# Designing a minibinder for FliN

A single phenylalanine is the only aromatic residue at this site on FliN, the bacterial flagellar motor switch protein. The rest of the site consists of strands, loops and a short helix, where aliphatic and charged side chains mix. The binder is a 79-residue miniprotein. All structures and binding outcomes here are computational estimates, and none has been measured.

Target sequence: MEAQTPRNGDSTRRLDLLLDVPLEIDVELGRTRMTIQDLLQLAPGSVIELDKVAGEPLDILVNGRLVARGEAVVVNDKFGVRITDIVSPQERIQRLR

Starting binder: MSEERPVRVTVSEDGDLEARLPIRSGDEEVERYAAVRIEPSDDPDVAELTFHVVDIDGDDAEERAAGSLDFFKRWARSR

A model of the two together, with the target as the first chain:
């Protein structure tokens, strides 16, 4: 009887590696570019427009990589994020191009 | 078409960065602070800013947000 630790081979090993890696989770609101002059002129009442459209799901990054999108929620008076989409590995590769 | 609006971050009277997020708690919107991260760019006169949601739990988050903007302004002046 041949014993293979994982039946799915590389897939199972990759999942195990992810479970052991410390997770750094960021919820990204959006991005923008501005001149240094514009940065210095920011003052109370200034408005900064980001590249994300209001109402779009927020980007959820794990270890700097986009893995999901979701919406902000409040549960028991605590801020959280409800995941609405999982970004496929194929989509992640295409976005890196 | 005209309903597509960018996400907006506002500078408060205290210099904090505030953004209104659609929060699922009876469809109520709640203000949340955003932390700002500056990234290098190829143009020395341009800052690339990444805004992310800070899990706000009291006064410490507000101080971090305000300190970040003021720190970045001092950094910009020293260039």
């Amino acid at each position: 009887m041949e014993a293979q630790t994982p039946r799915n081979g590389d897939s199972t090993r990759r999942l195990d590696l992810l479970l052991d890696v410390p997770l750094e989770i960021d919820v990204e609101l959006g991005r923008t570019r501005m001149t240094i002059q514009d940065l210095l002129q920011l003052a109370p009442g200034s408005v900064i427009e980001l590249d994300k459209v209001a109402g779009e799901p927020l980007d959820i990054l794990v270890n700097g990589r986009l893995v999901a999108r979701g919406e902000a929620v409040v549960v028991n008076d605590k801020f959280g994020v409800r995941i609405t989409d999982i970004v496929s590995p194929q989509e992640r590769i295409q976005r890196l191009r | 078409m005209s309903e597509e609006r960018p996400v907006r971050v506002t500078v408060s009277e205290d210099g904090d960065l505030e953004a209104r997020l659609p929060i699922r708690s009876g469809d109520e919107e709640v203000e949340r602070y955003a932390a700002v991260r500056i990234e290098p760019s190829d143009d020395p006169d341009v800052a690339e800013l990444t805004f992310h949601v800070v899990d706000i739990d009291g006064d410490d988050a507000e101080e971090r947000a305000a300190g970040s903007l003021d720190f970045f302004k001092r950094w910009a002046r020293s260039r």

Each trial mutates the working design, meaning the best binder so far. Mutations carry forward only when computed binding goes up.

## The binder's loops and first strand

Binder Glu4, in the N-terminal loop, rests against FliN Val53. What does p.Glu4Thr do?

Computed binding stays about level. Threonine keeps the contact, which apparently needs no charge.

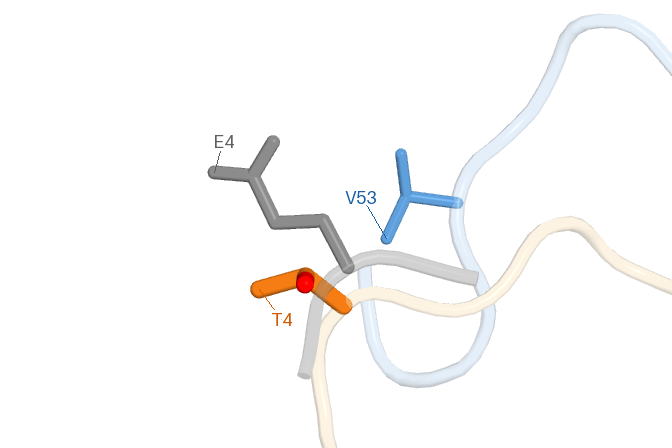
p.Glu4Thr beside FliN Val53, with the old side chain gray, the new one orange and target residues blue. Throughout, dashed lines are the polar contacts of just the one model drawn; the description keeps to bonds found in a majority of the models.

Binder loop residue Arg24 forms a salt bridge with FliN Glu71, touches Val73 and bonds to the Ala72 backbone, close to FliN Arg82. What follows from p.Arg24Glu?

Computed binding goes up, and this becomes the working design. Glu24 keeps the backbone bond and pairs with FliN Arg82, though it now lies near Glu71. Elsewhere, binder Asp42 gains a salt bridge to FliN Arg33 and two nonpolar contacts appear, so the benefit may be indirect.

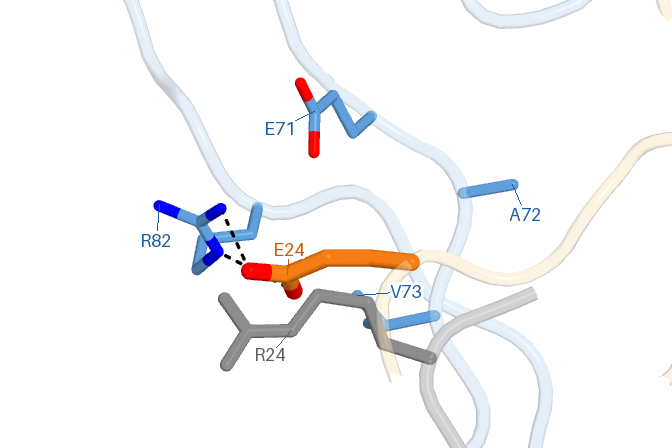
p.Arg24Glu with FliN Glu71, Ala72, Val73 and Arg82.

On the binder's strands, Val11 lies along FliN Ala43 to Ser46, Glu48 pairs with FliN Arg33, and His52 touches FliN Asp26. How does p.Val11Ile/p.Glu48Asp/p.His52Tyr fare?

There is little change in computed binding. Asp48 preserves the salt bridge, Ile11 adds FliN Leu42, and Tyr52 adds FliN Glu28. Extra contacts evidently need not bring a gain.

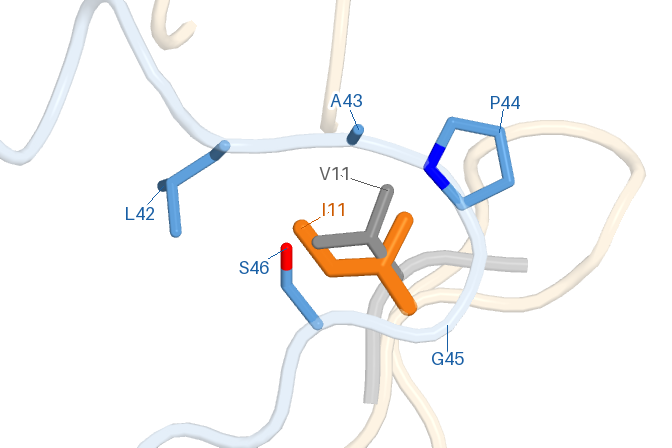
p.Val11Ile along FliN Leu42 to Ser46.

Binder Glu24 pairs with FliN Arg82, strand residue Ala47 bonds to the FliN Met34 backbone, and helix residue Ala76 touches FliN Leu40. What happens with p.Glu24Arg/p.Ala47Glu/p.Ala76Ile?

Computed binding goes down. Arg24 again faces FliN Glu71 and Arg82, Glu47 keeps its backbone bond, and Ile76 spreads over FliN Ile36, Leu39 and Leu40. Contacts lost along the binder's second strand may contribute, but no single mutation can be blamed.

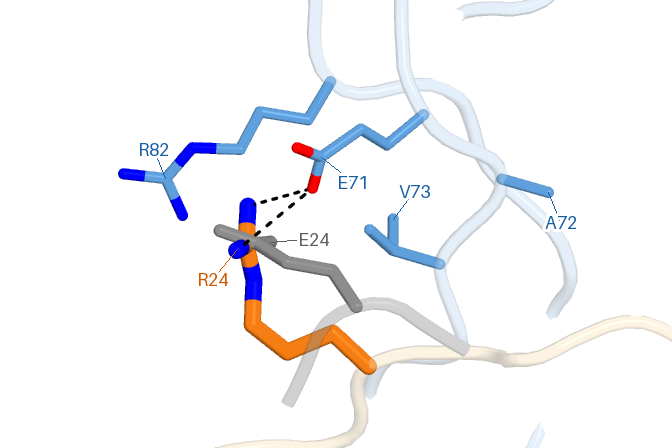
p.Glu24Arg near FliN Glu71 and Arg82.

Arg32, on the binder's third strand, leans on FliN Phe79. What is the effect of p.Arg32Val?

Computed binding holds steady. Valine also reaches the ring, suggesting that nonpolar carbon is all this contact requires.

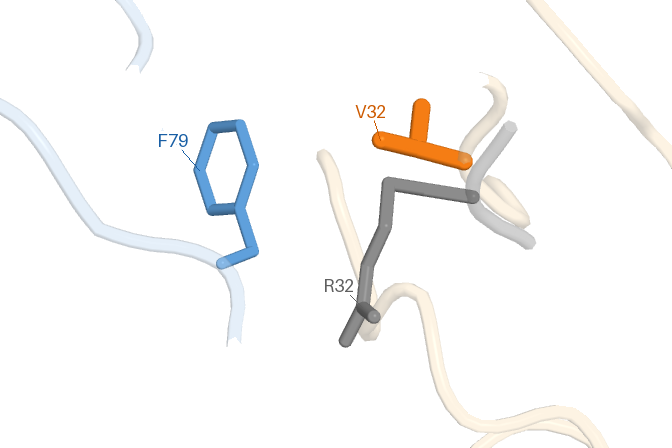
p.Arg32Val against FliN Phe79.

Binder Arg5 bonds to the FliN Ala54 backbone, while Thr10 grazes FliN Ser46 and Val47, and Ser41 grazes FliN Arg33. What comes of p.Arg5Trp/p.Thr10Ala/p.Ser41Asn?

The trial leaves computed binding about the same. Trp5 retains the bond and settles against FliN Ala54, Ala10 stays marginal, and Asn41 has no lasting contact. Backbone bonding probably tolerates quite different side chains here.

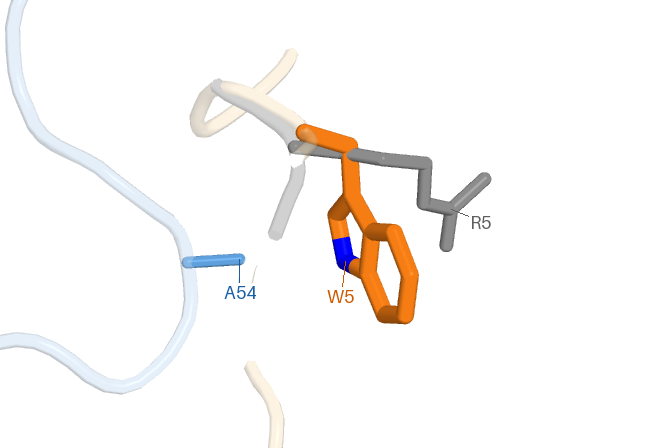
p.Arg5Trp beside FliN Ala54.

## The hydrophobic core and its rim

On the binder's strands, Leu21 meets FliN Leu29, Ala72 and Phe79; Leu49 meets FliN Thr32, Met34 and Leu39; and Phe51 meets FliN Leu29, Ile48 and Leu50. What does p.Leu21Phe/p.Leu49Lys/p.Phe51Ala do?

Computed binding goes down steeply, and the binder cannot be placed reliably. With no contacts to inspect, a plausible inference is that a charge among nonpolar residues and the loss of a large ring disrupt the core.

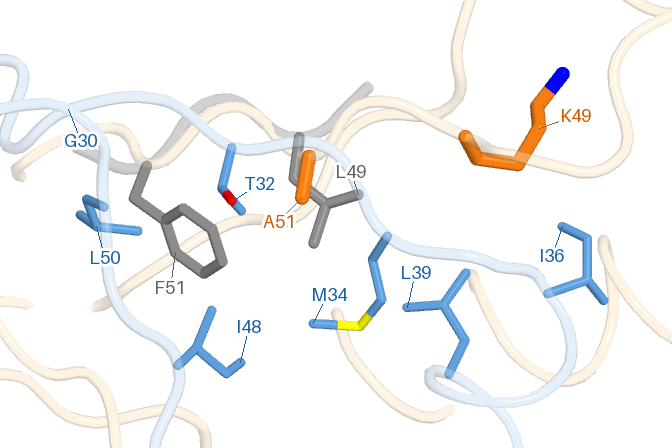
p.Phe51Ala and p.Leu49Lys overlaid on the earlier pose, near FliN Met34, Leu39, Ile48 and Leu50.

Binder Arg8 pairs with FliN Glu49, Leu21 holds those three core contacts, and Glu24 pairs with FliN Arg82. How does p.Arg8Lys/p.Leu21Tyr/p.Glu24Phe compare?

Here computed binding goes down. Both salt bridges disappear: Lys8 touches only FliN Val47, and Phe24 hardly reaches the target. Tyr21 retains just FliN Leu29. Lost charge pairing and thinner packing could both matter.

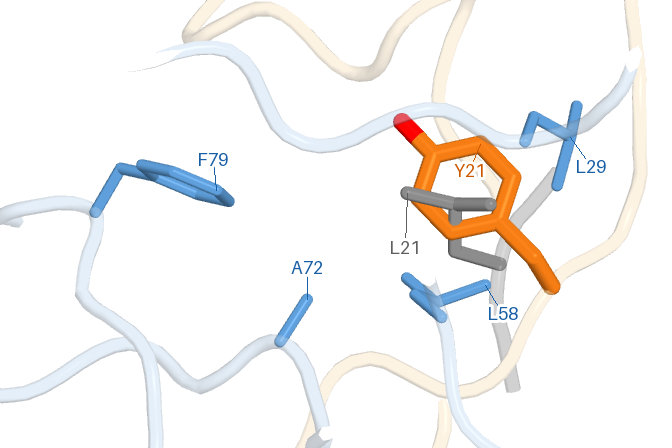
p.Leu21Tyr among FliN Leu29, Leu58, Ala72 and Phe79.

Binder Val30, on the third strand, touches FliN Val74 and Phe79. What if it changes along with the salt-bridging Glu24 and core Phe51, in p.Glu24Gln/p.Val30Tyr/p.Phe51Gln?

The combination sends computed binding down. Gln24 only brushes FliN Ala72, Tyr30 loses FliN Phe79, and Gln51 keeps its backbone bonds but loses FliN Ile48. A polar amide probably suits that nonpolar cluster poorly, although its effect is not isolated.

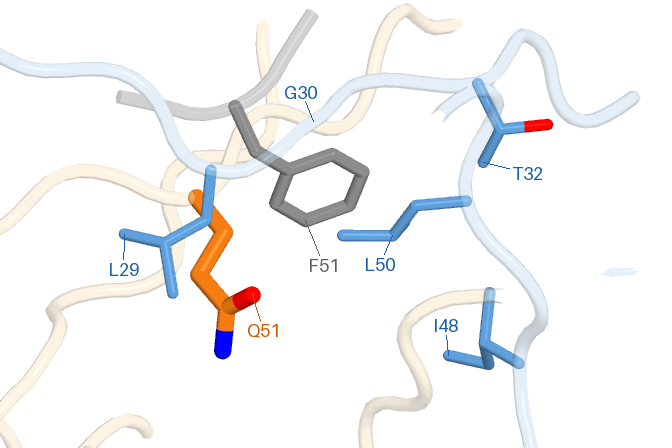
p.Phe51Gln among FliN Leu29, Ile48 and Leu50.

Binder loop residue Val7 nestles against FliN Leu50, Lys52 and Ala54, while binder Glu24 and Glu48 pair with FliN Arg82 and Arg33. What results from p.Val7Asn/p.Glu24Asn/p.Glu48Arg?

Computed binding hardly moves. Both salt bridges vanish, while Asn7 keeps its backbone bonds and adds a hydrogen bond to the FliN Leu29 backbone. Either those bridges are dispensable or the new contacts compensate.

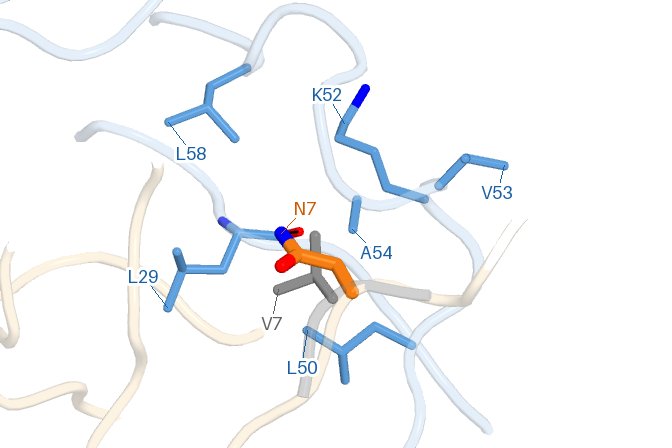
p.Val7Asn with FliN Leu29, Leu50, Lys52 and Ala54.

Binder Ser12 skims FliN Pro44, Asp45 bonds to the FliN Ile36 backbone, and Leu49 sits against FliN Thr32, Met34 and Leu39. What about p.Ser12Phe/p.Asp45Met/p.Leu49Asp?

Computed binding goes far down, and no trustworthy pose emerges. Burying a carboxylate in place of leucine would be costly, though the other mutations may share responsibility.

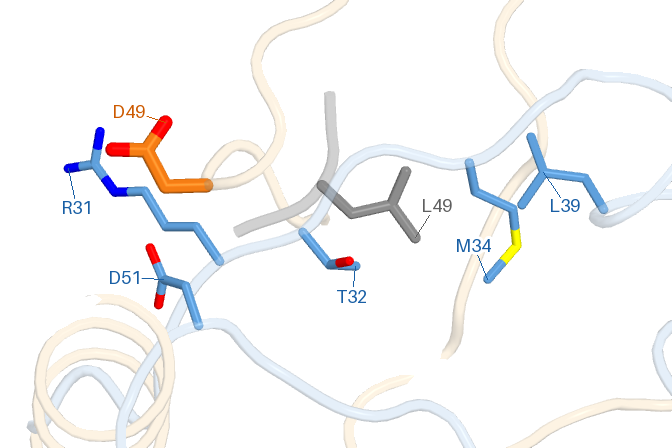
p.Leu49Asp overlaid on the earlier pose, near FliN Thr32, Met34 and Leu39.

Binder Val11 fits against FliN Ala43, Pro44 and Ser46, Ala19 touches FliN Leu29, and Glu24 pairs with FliN Arg82. Where does p.Val11Met/p.Ala19Glu/p.Glu24Met lead?

It takes computed binding down. Met11 keeps its backbone bonds but packs against FliN Ala43 alone, Glu19 brings charge to FliN Leu29, and Met24 trades its polar bonds for contact with FliN Val73. A looser fit and a misplaced charge are possible causes.

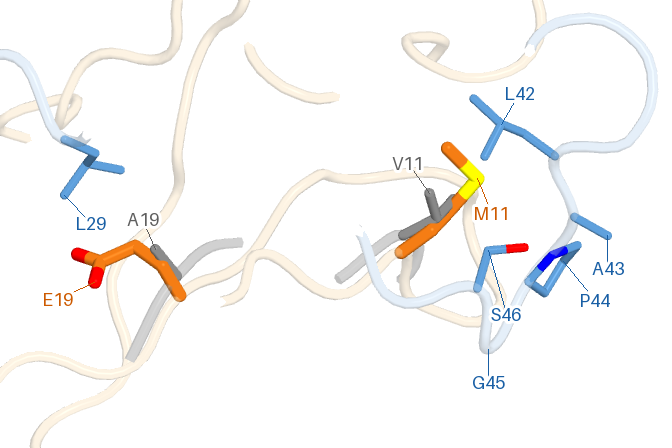
p.Val11Met and p.Ala19Glu with FliN Leu29 and Leu42 to Ser46.

## The binder's helix and N-terminal loop

Binder Val7 lies along FliN Leu50, Lys52 and Ala54, Pro22 touches FliN Ala54, and helix residue Lys73 bonds to the backbone of FliN Leu40 and Leu42. How does p.Val7Trp/p.Pro22Asn/p.Lys73Phe fare?

Computed binding goes down. Trp7 additionally reaches FliN Val53 and Leu58, but Asn22 makes little contact, and Phe73 rests on FliN Leu42 without lysine's hydrogen bonds. The losses seem to outweigh the added packing.

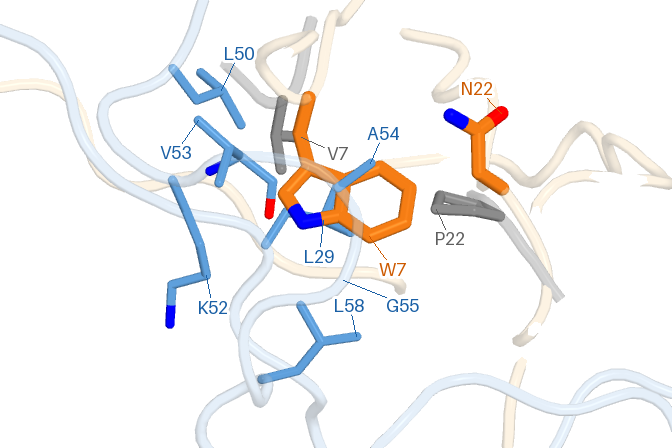
p.Val7Trp and p.Pro22Asn near FliN Val53, Ala54 and Leu58.

Binder helix residue Phe72 contacts FliN Leu39 and Leu42, while Glu4 touches FliN Val53 and Arg32 touches FliN Phe79. What does p.Glu4Thr/p.Arg32Val/p.Phe72Ala do?

Computed binding goes up, and all three mutations enter the working design. Val32 keeps its contact, Thr4 and Ala72 scarcely reach the target, and binder Lys73 now packs against FliN Leu42. Binder Arg37 also pairs with FliN Asp26. Removing the ring may let the helix settle. The first two mutations were neutral separately, but p.Phe72Ala is untested alone.

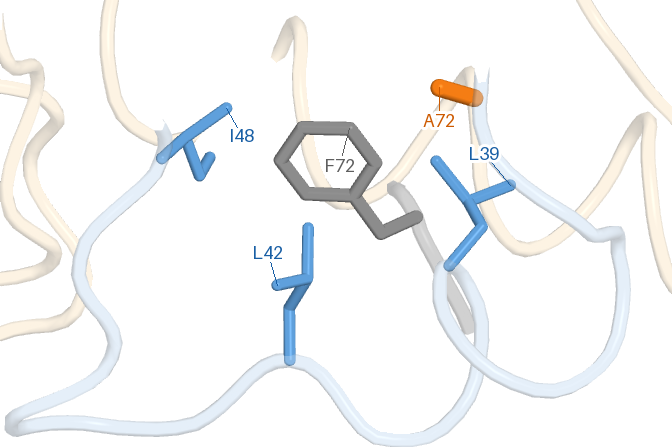
p.Phe72Ala near FliN Leu39, Leu42 and Ile48.

Binder Val7 still meets FliN Leu50, Lys52 and Ala54, Leu49 occupies the core, and Ala76 touches FliN Ile36 and Leu40. What follows from p.Val7Tyr/p.Leu49Glu/p.Ala76Met?

Computed binding goes down sharply and the pose shifts. Tyr7 preserves its backbone bonds, but Glu49 and Met76 lose stable contact. Three different charged replacements of binder Leu49 now accompany large losses, suggesting a need for a nonpolar side chain, though each comes with other mutations.

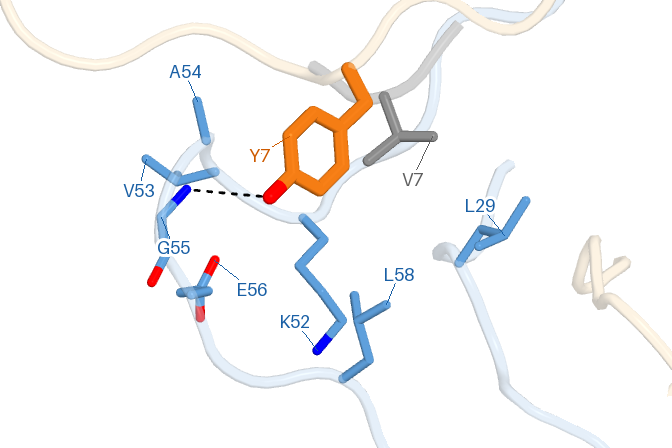
p.Val7Tyr along FliN Lys52 to Glu56.

## The paired strands and their surroundings

Binder strand residue Val9 touches FliN Leu50, Val46 touches FliN Arg33 and Thr35, and helix residue Gly67 has no consistent partner. What is the effect of p.Val9Ile/p.Val46Glu/p.Gly67Pro?

Computed binding is essentially unchanged. Ile9 adds packing with FliN Ile48, Glu46 pairs with FliN Arg33, and Pro67 remains out of contact. The gains may be small, or offset by proline straining the helix.

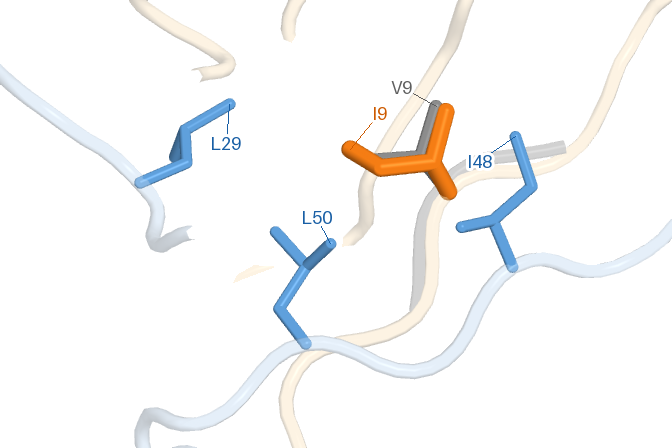
p.Val9Ile with FliN Leu29, Ile48 and Leu50.

Binder Val7 and Val9 both touch FliN Leu50 and bond to the target's backbone, while binder Glu24 no longer holds a stable contact. What happens with p.Val7Ile/p.Val9Thr/p.Glu24Arg?

This sends computed binding up, giving a new working design. Ile7 keeps valine's contacts, Thr9 retains only its backbone bond to FliN Ile48, and Arg24 stays unengaged. These contacts do not explain the gain. It may arise elsewhere, as binder Thr10, Asp55 and Ile56 gain contacts with FliN Val47, Phe79 and Asp77, respectively.

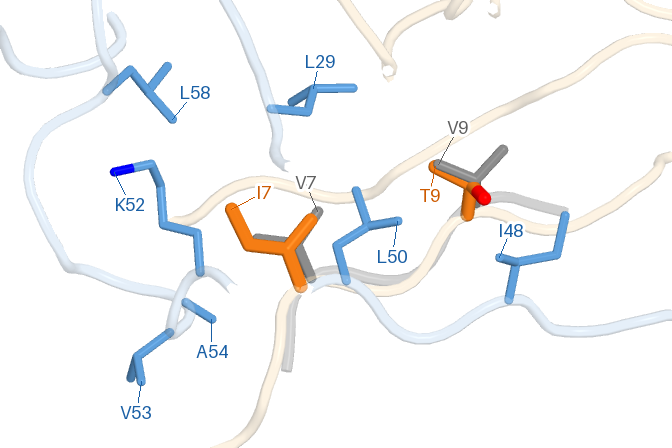
p.Val7Ile and p.Val9Thr with FliN Ile48, Leu50, Lys52 and Ala54.

Binder loop residues Glu13 and Asp43 and helix residue Leu69 only graze FliN Pro44, Arg33 and Leu42, respectively. How does p.Glu13Ile/p.Asp43Thr/p.Leu69Ala compare?

Computed binding goes down by a wide margin, and the binder repositions. Thr43 bonds to FliN Arg33 and Ala69 loses contact. Ile13 takes up the backbone bonds to FliN Gly45 and Ser46 previously made by binder Val11, while binder Arg5 and Thr9 lose theirs. The first strand appears to slip out of register.

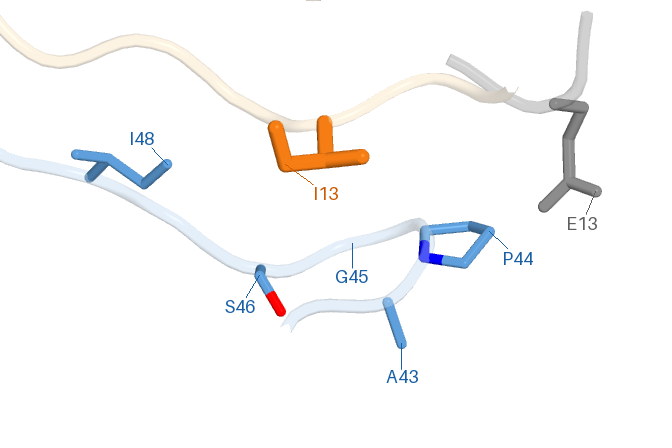
p.Glu13Ile near FliN Gly45, Ser46 and Ile48, with the old binder overlaid on the new pose.

Binder Ser41 brushes FliN Arg33, Phe51 meets FliN Leu29, Ile48 and Leu50, and binder Val53 meets FliN Val27, Leu29 and Phe79. What comes of p.Ser41Gln/p.Phe51Val/p.Val53Tyr?

With these mutations, computed binding goes down. Gln41 bonds to FliN Arg33 and the backbone pairing survives, but Val51 loses FliN Ile48 and Tyr53 loses FliN Leu29. Shape probably matters here as well as hydrophobicity.

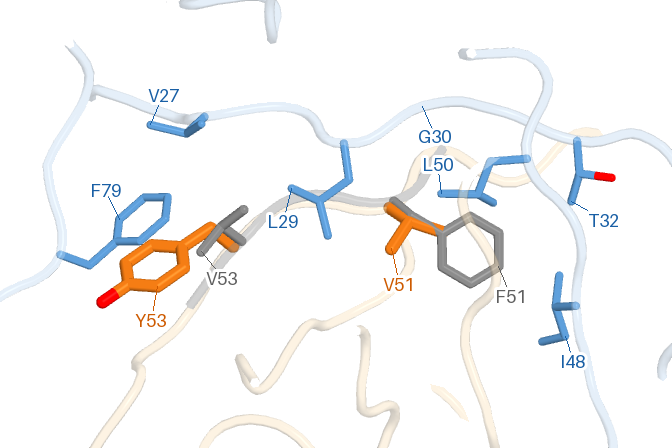
p.Phe51Val and p.Val53Tyr among FliN Val27, Leu29, Ile48 and Phe79.

## The whole interface

The best design overall is p.Glu4Thr/p.Val7Ile/p.Val9Thr/p.Arg32Val/p.Phe72Ala, with position 24 back to arginine. Its computed binding is far above that of the start, and its interface is predicted with confidence.

Final binder: MSETRPIRTTVSEDGDLEARLPIRSGDEEVEVYAAVRIEPSDDPDVAELTFHVVDIDGDDAEERAAGSLDFAKRWARSR

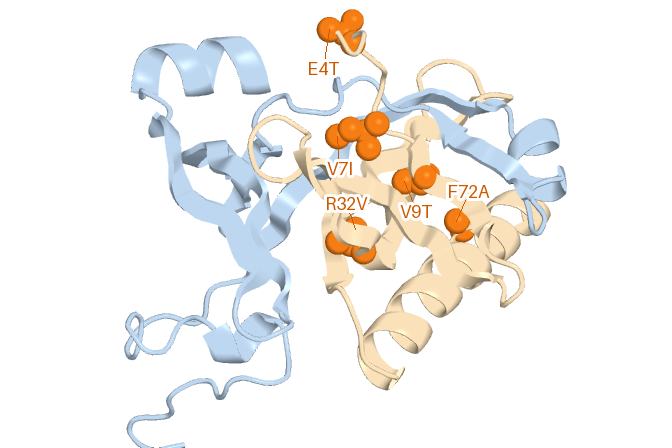
The final complex, with FliN pale blue, the binder pale orange and side chains that differ from the start as orange spheres.

The predictions favor a binder that pairs its backbone with two stretches of FliN: binder residues 5 to 11 with FliN Gly45 to Ala54, and binder residues 45 to 53 with FliN Val27 to Ile36. They favor well-fitted nonpolar side chains, namely binder Leu49 against FliN Met34 and Leu39, and binder Leu21, Phe51 and Val53 around FliN Leu29.

Compact branched residues suit binder positions 7, 9 and 11, and valine at 32 suffices for FliN Phe79. On the binder's helix, the favored arrangement has alanines at 72 and 76, with Lys73 bonding to the target's backbone. Binder Arg8 complements FliN Glu49, and acidic residues complement FliN Arg33, although individual salt bridges appear negotiable and position 24 shows no fixed preference.

Judging from combined mutations, the predictions disfavor charge at binder position 49, small or polar residues at 51, and peripheral changes that shift the strand pairing.